# Side-chain swaps in a nanobody against RusA

An asparagine on a helix of the crossover junction endodeoxyribonuclease RusA is hydrogen-bonded by three residues of our starting binder, a 122-residue nanobody. All structures and binding effects here are model predictions, and experiments might show something different.

The target sequence: MIKLVIPGRPISKSNFKLHNVNGQAWMPAKGKYSKYLAYENMIAGYVNQQYQGEQIEENLITVMKLYFPNKKMGDLHNYPKSICDGLEKSGIIKNDKQLKPVMLFDFIDKENPRVEIELYPASEYAIEYNIVKK

The starting nanobody: EVQLVESGGGLVQPGGSLTLSCAASGFVFGGFLMAWYRQAPGKKRELVAGITSQGDINYMDSVKGRFTISRDNAKNSVYLQMNSLRAEDTAVYYCAASGRRNATSPDEKEYWGQGTLVTVSS

Numbering runs sequentially along each chain, with no antibody scheme. The asparagine is the target's Asn48, and its binder partners are Arg101 and the backbones of Gly31 and Gly99. Each mutant is built on the best design so far and compared with it.

## Arg101Lys

Can lysine stand in for Arg101 in the binder's CDR3? The swap is predicted to impair binding. Arginine hydrogen-bonds to the target's Asn48 and the backbones of Tyr51 and Ser90, whereas the mutant cannot be placed reliably. Lysine keeps the charge, but its single amine probably cannot bridge those partners as a guanidinium group does.

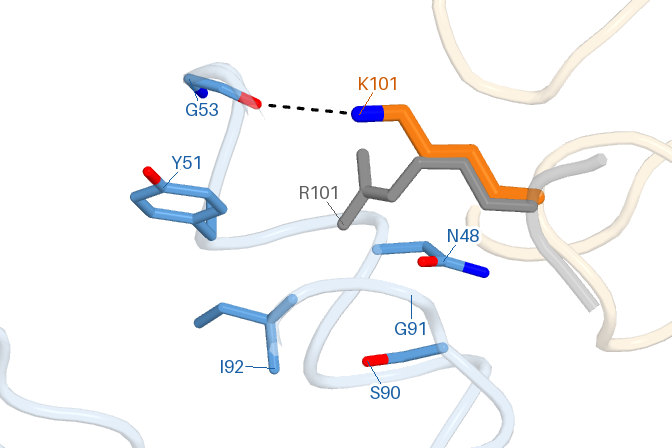
Arg101Lys near target Asn48, Tyr51 and Ser90, with the old side chain gray, the new one orange and target residues blue. Only one of the repeated predictions is pictured each time, with dashes for its possible hydrogen bonds; a bond that most other predictions lack is treated as absent in the text.

## Val28Phe + Gly99Thr

What about Val28Phe in CDR1 with Gly99Thr in CDR3? Together they are predicted to impair binding. Valine rests against the target's helical Met42, Gly45, Tyr46 and Gln49, while glycine's backbone bonds to Asn48. Both swaps add bulk, but the new pose is uncertain and neither can be singled out.

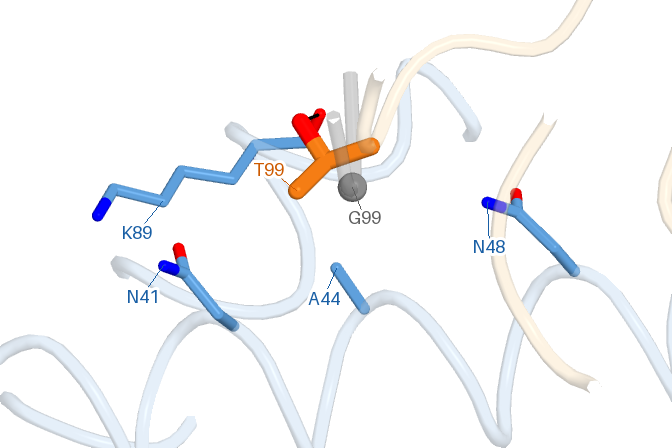
Gly99Thr beside target Asn41, Ala44, Asn48 and Lys89.

## Val28Ala + Gln54Asp

How does Val28Ala fare alongside Gln54Asp in CDR2? This mutant is predicted to impair binding severely, and it has no dependable pose. Alanine may give up valine's helix packing, while aspartate adds a charge where glutamine only grazes the target's Tyr51 and Gln52. Either could matter.

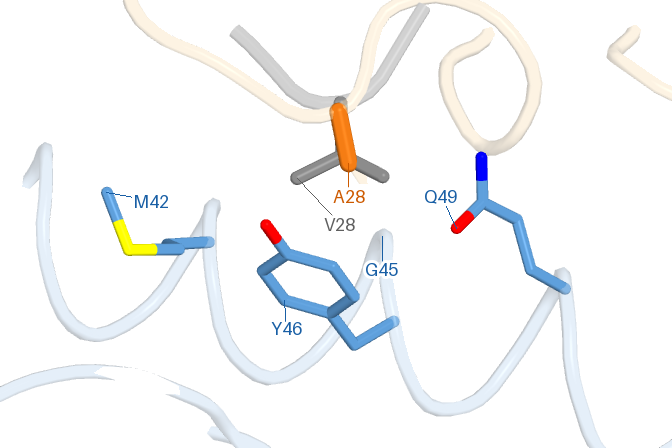
Val28Ala beside target Met42, Gly45, Tyr46 and Gln49.

## Glu110Asp

What happens when CDR3's Glu110 shortens to aspartate? The swap is predicted to improve binding greatly. Glutamate's packing against the target's Leu37 and Asn41 goes, but the salt bridge to Lys89 stays. The binder's Arg100 gains a hydrogen bond to the backbone of target Glu88, and its Arg101 gains packing on target Asn48 and a backbone-to-backbone bond with Ser90. A shorter acid may draw the loop closer. Asp110 is carried forward.

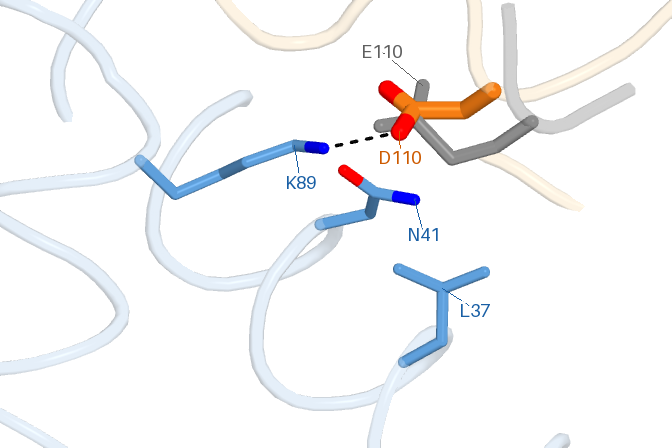
Glu110Asp beside target Leu37, Asn41 and Lys89.

## Val28Thr

Does it matter if Val28 becomes the similarly shaped threonine? This is predicted to impair binding sharply. Threonine still meets the target's Gly45 and Tyr46 but loses Met42, suggesting that a hydroxyl suits this greasy patch less than a methyl. Distant contacts shift too, and the bond from binder Arg100 to target Glu88 is among those lost.

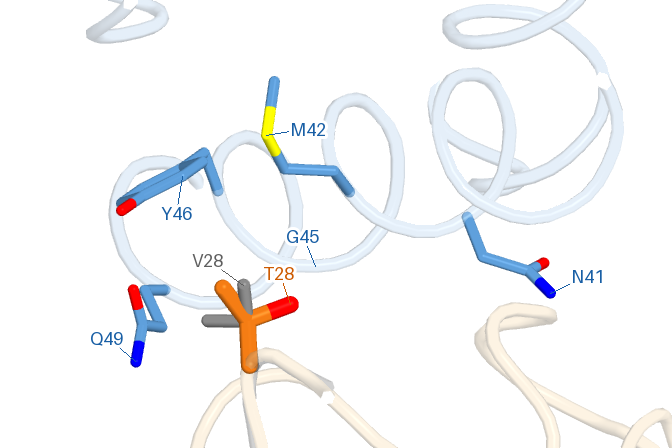
Val28Thr beside target Met42, Gly45 and Tyr46.

## Ser53Tyr

What does tyrosine do in place of CDR2's Ser53? It is predicted to impair binding greatly. Serine only brushes the target's Asn48, and tyrosine packs against it. Meanwhile binder Arg101 loses its own packing there, and Arg100 its bond to target Glu88. The ring may win its contact at CDR3's expense.

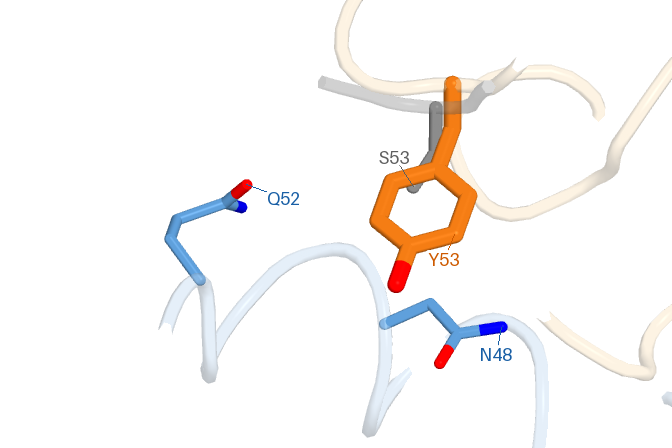
Ser53Tyr beside target Asn48 and Gln52.

## Gly99Met

And methionine for the binder's Gly99? The prediction is that it strongly impairs binding, leaving no trustworthy pose. Glycine's backbone lies close enough to hydrogen-bond with the target's Asn48, so a long side chain probably finds too little room.

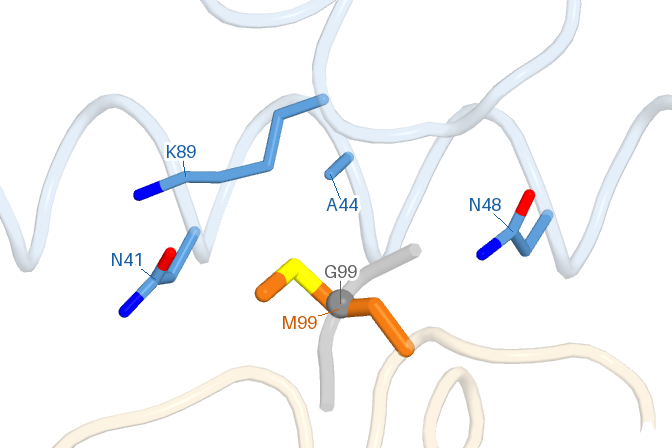
Gly99Met beside target Asn41, Ala44, Asn48 and Lys89.

## Phe32Leu + Asp110His

What follows from Phe32Leu in CDR1 plus Asp110His in CDR3? Binding is predicted to be heavily impaired. The pair removes a ring lying on the target's Asn41 and Gly45 and the acid paired with its Lys89. The resulting pose is uncertain, and either loss could be responsible.

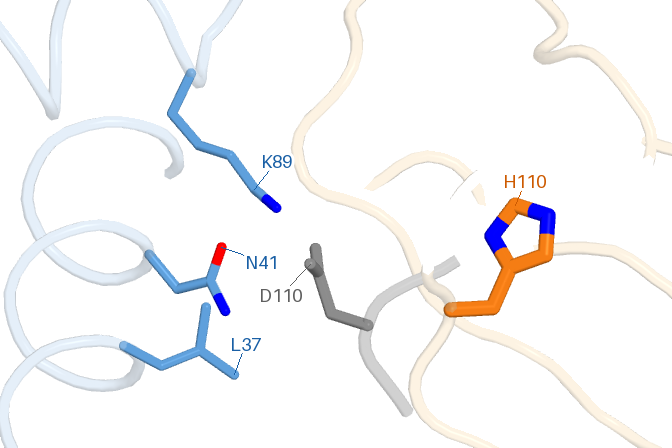
Asp110His, laid onto the earlier design's pose, beside target Leu37, Asn41 and Lys89.

## Gln54Asn

Does shortening the binder's Gln54 to asparagine make a difference? Predicted binding is essentially unchanged. Hydrogen bonds to the target's Gln52 and the Asn48 backbone disappear, packing on Gln52 remains, and binder Arg101 picks up target Ile92. Those bonds may contribute little, or the new contact may compensate. Gln54 stays.

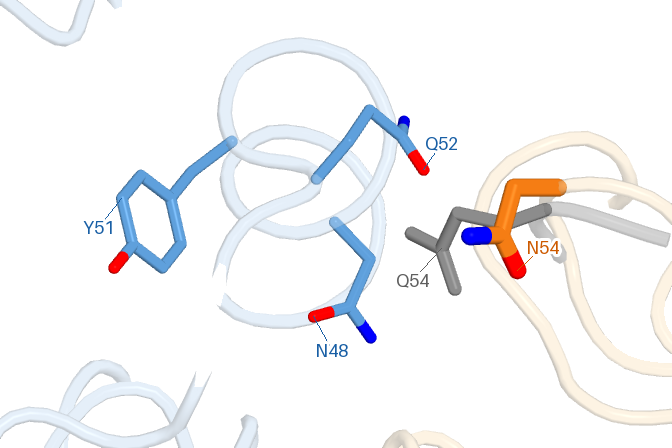
Gln54Asn beside target Asn48, Tyr51 and Gln52.

## Val28Ile

How is one extra carbon, Val28Ile, received? It is predicted to impair binding. Isoleucine keeps valine's contacts with the target's Met42, Gly45 and Tyr46 and adds Gln49, so the contacts do not explain the result.

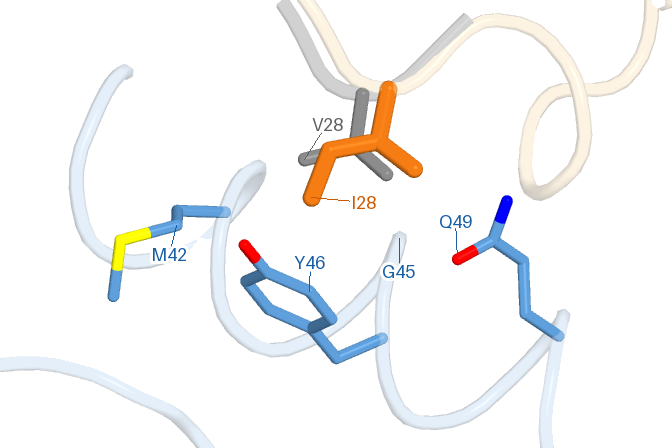
Val28Ile beside target Met42, Gly45, Tyr46 and Gln49.

## Ser53Asp

What if the binder's Ser53 becomes aspartate? That swap is predicted to impair binding severely. Serine makes only glancing contact with the target's Asn48, and the mutant has no reliable placement. A charged group may be costly to strip of water so near the interface.

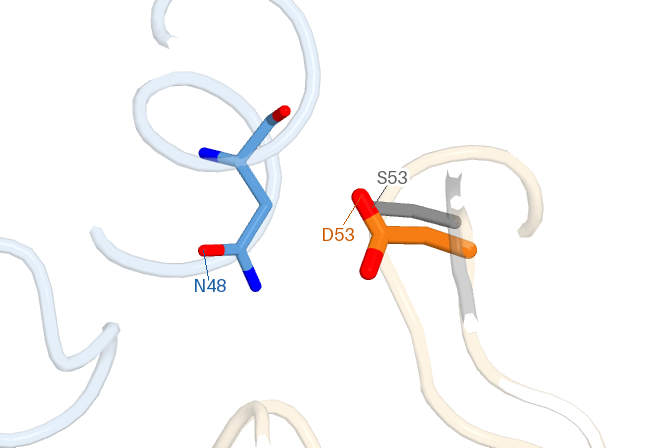
Ser53Asp beside target Asn48.

## Asp110Thr

How does threonine compare with the binder's Asp110? It is predicted to impair binding greatly, and the pose becomes uncertain. A neutral side chain cannot form aspartate's salt bridge with the target's Lys89, which suggests that the charge matters.

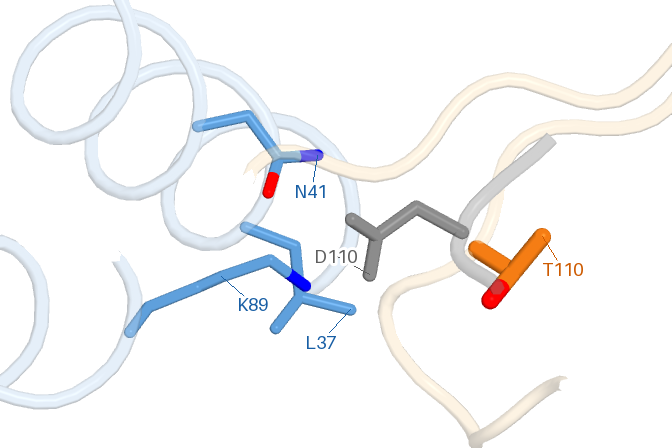
Asp110Thr beside target Leu37, Asn41 and Lys89.

## Arg100His

Can histidine take over from Arg100 in CDR3? This mutant is predicted to improve binding. Arginine's hydrogen bond to the backbone of target Glu88 gives way to packing against Ser90 and Gly91. A compact, flat ring may fit well where that target helix runs into a loop. His100 is kept.

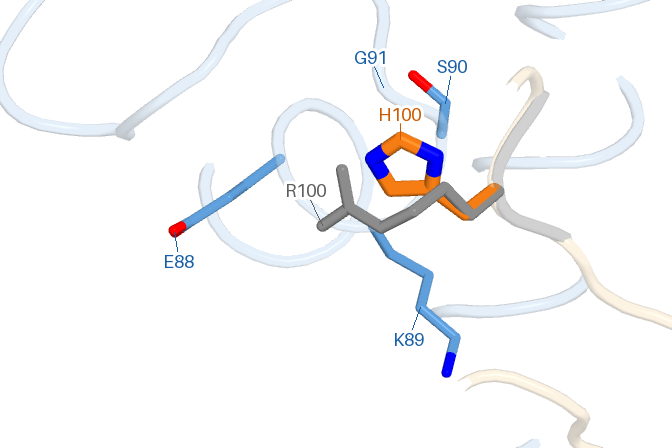
Arg100His beside target Glu88, Lys89, Ser90 and Gly91.

## Val28Tyr + His100Thr

Where does Val28Tyr with His100Thr lead? The combination is predicted to impair binding sharply, and no convincing pose emerges. Tyrosine may crowd valine's patch around the target's Met42 and Tyr46, while threonine may lose histidine's fit against Ser90 and Gly91. Their shares cannot be separated.

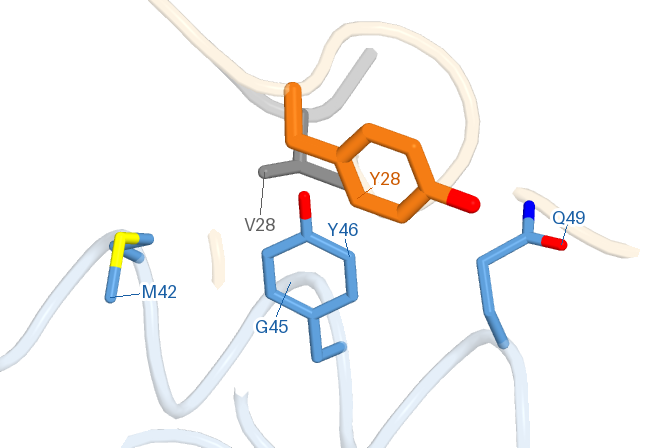
Val28Tyr beside target Met42, Gly45, Tyr46 and Gln49.

## Gln54Lys + Gly99Ala

What do Gln54Lys and Gly99Ala do together? They are predicted to improve binding. Lysine keeps glutamine's packing on the target's Gln52 without the hydrogen bond. Alanine retains the backbone bond to target Asn48 and adds packing on Asn41 and Lys89, perhaps filling a small gap. Binder Arg101 also gains contact with target Ile92 and a bond to the Ser90 backbone. Neither swap can take the credit alone, and both go forward.

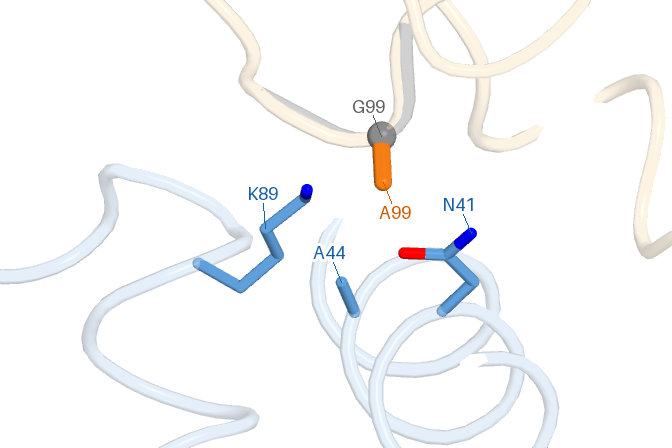
Gly99Ala beside target Asn41, Ala44 and Lys89.

## Gly31Ser + Phe32Tyr

How does CDR1 respond to two new hydroxyls, from Gly31Ser and Phe32Tyr? Binding is predicted to be greatly impaired. Glycine's backbone bonds to the target's Asn48, and phenylalanine lies against Asn41 and Gly45. Either addition could crowd this close approach, though the mutant's pose is too uncertain to tell.

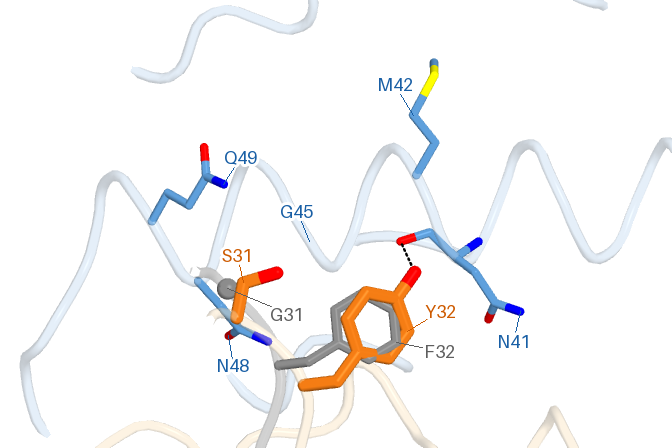
Gly31Ser + Phe32Tyr beside target Asn41, Gly45 and Asn48.

## Ser53Gly + Lys54Ser

What comes of trimming CDR2 with Ser53Gly and Lys54Ser? The pair is predicted to impair binding strongly. Position 53 loses its faint contact with the target's Asn48 and Gln52, while position 54 still packs against Gln52. Such small contact changes do not explain the drop, although glycine might loosen the loop.

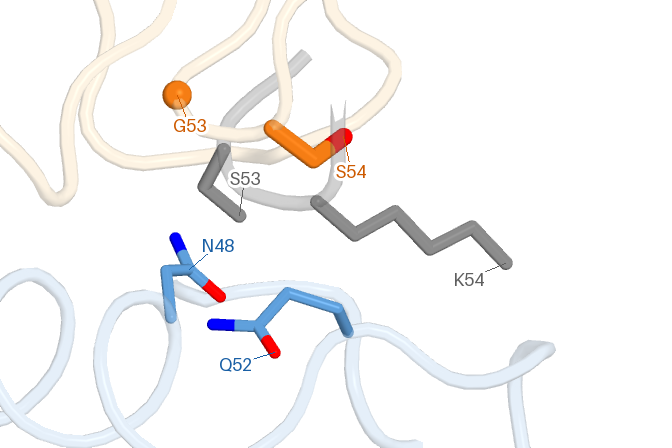
Ser53Gly + Lys54Ser beside target Asn48 and Gln52.

## What RusA wants from a binder

The best design overall is Gln54Lys + Gly99Ala + Arg100His + Glu110Asp. Its interface is confidently modelled, and these swaps together are predicted to improve binding greatly over the start.

Its sequence: EVQLVESGGGLVQPGGSLTLSCAASGFVFGGFLMAWYRQAPGKKRELVAGITSKGDINYMDSVKGRFTISRDNAKNSVYLQMNSLRAEDTAVYYCAASAHRNATSPDEKDYWGQGTLVTVSS

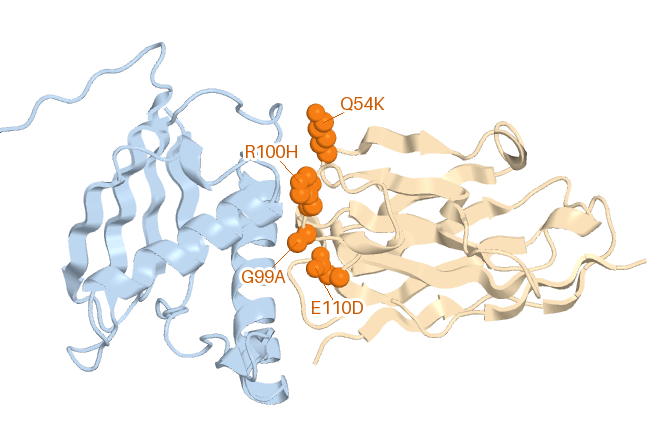
The whole final complex, with the target pale blue, the binder pale orange and side chains that differ from the start as orange spheres.

The predictions favor a binder that surrounds the target's Asn48 with the backbones of positions 31 and 99 and with arginine at 101, which also bonds to nearby target backbone. Elsewhere in CDR3 they favor a short acid at 110 for target Lys89, histidine at 100 against Ser90 and Gly91, and a very small residue at 99. The binder's Tyr111, never varied, hydrogen-bonds to target Asn41.

In CDR1, valine at 28 suits the target helix better than threonine or isoleucine, while the case for keeping Gly31 and Phe32 rests on paired swaps. In CDR2, serine is preferred at 53, and 54 appears to accept glutamine, asparagine or lysine against target Gln52. The predictions argue against lysine at 101, a long side chain at 99, a ring or acid at 53, and losing the negative charge at 110.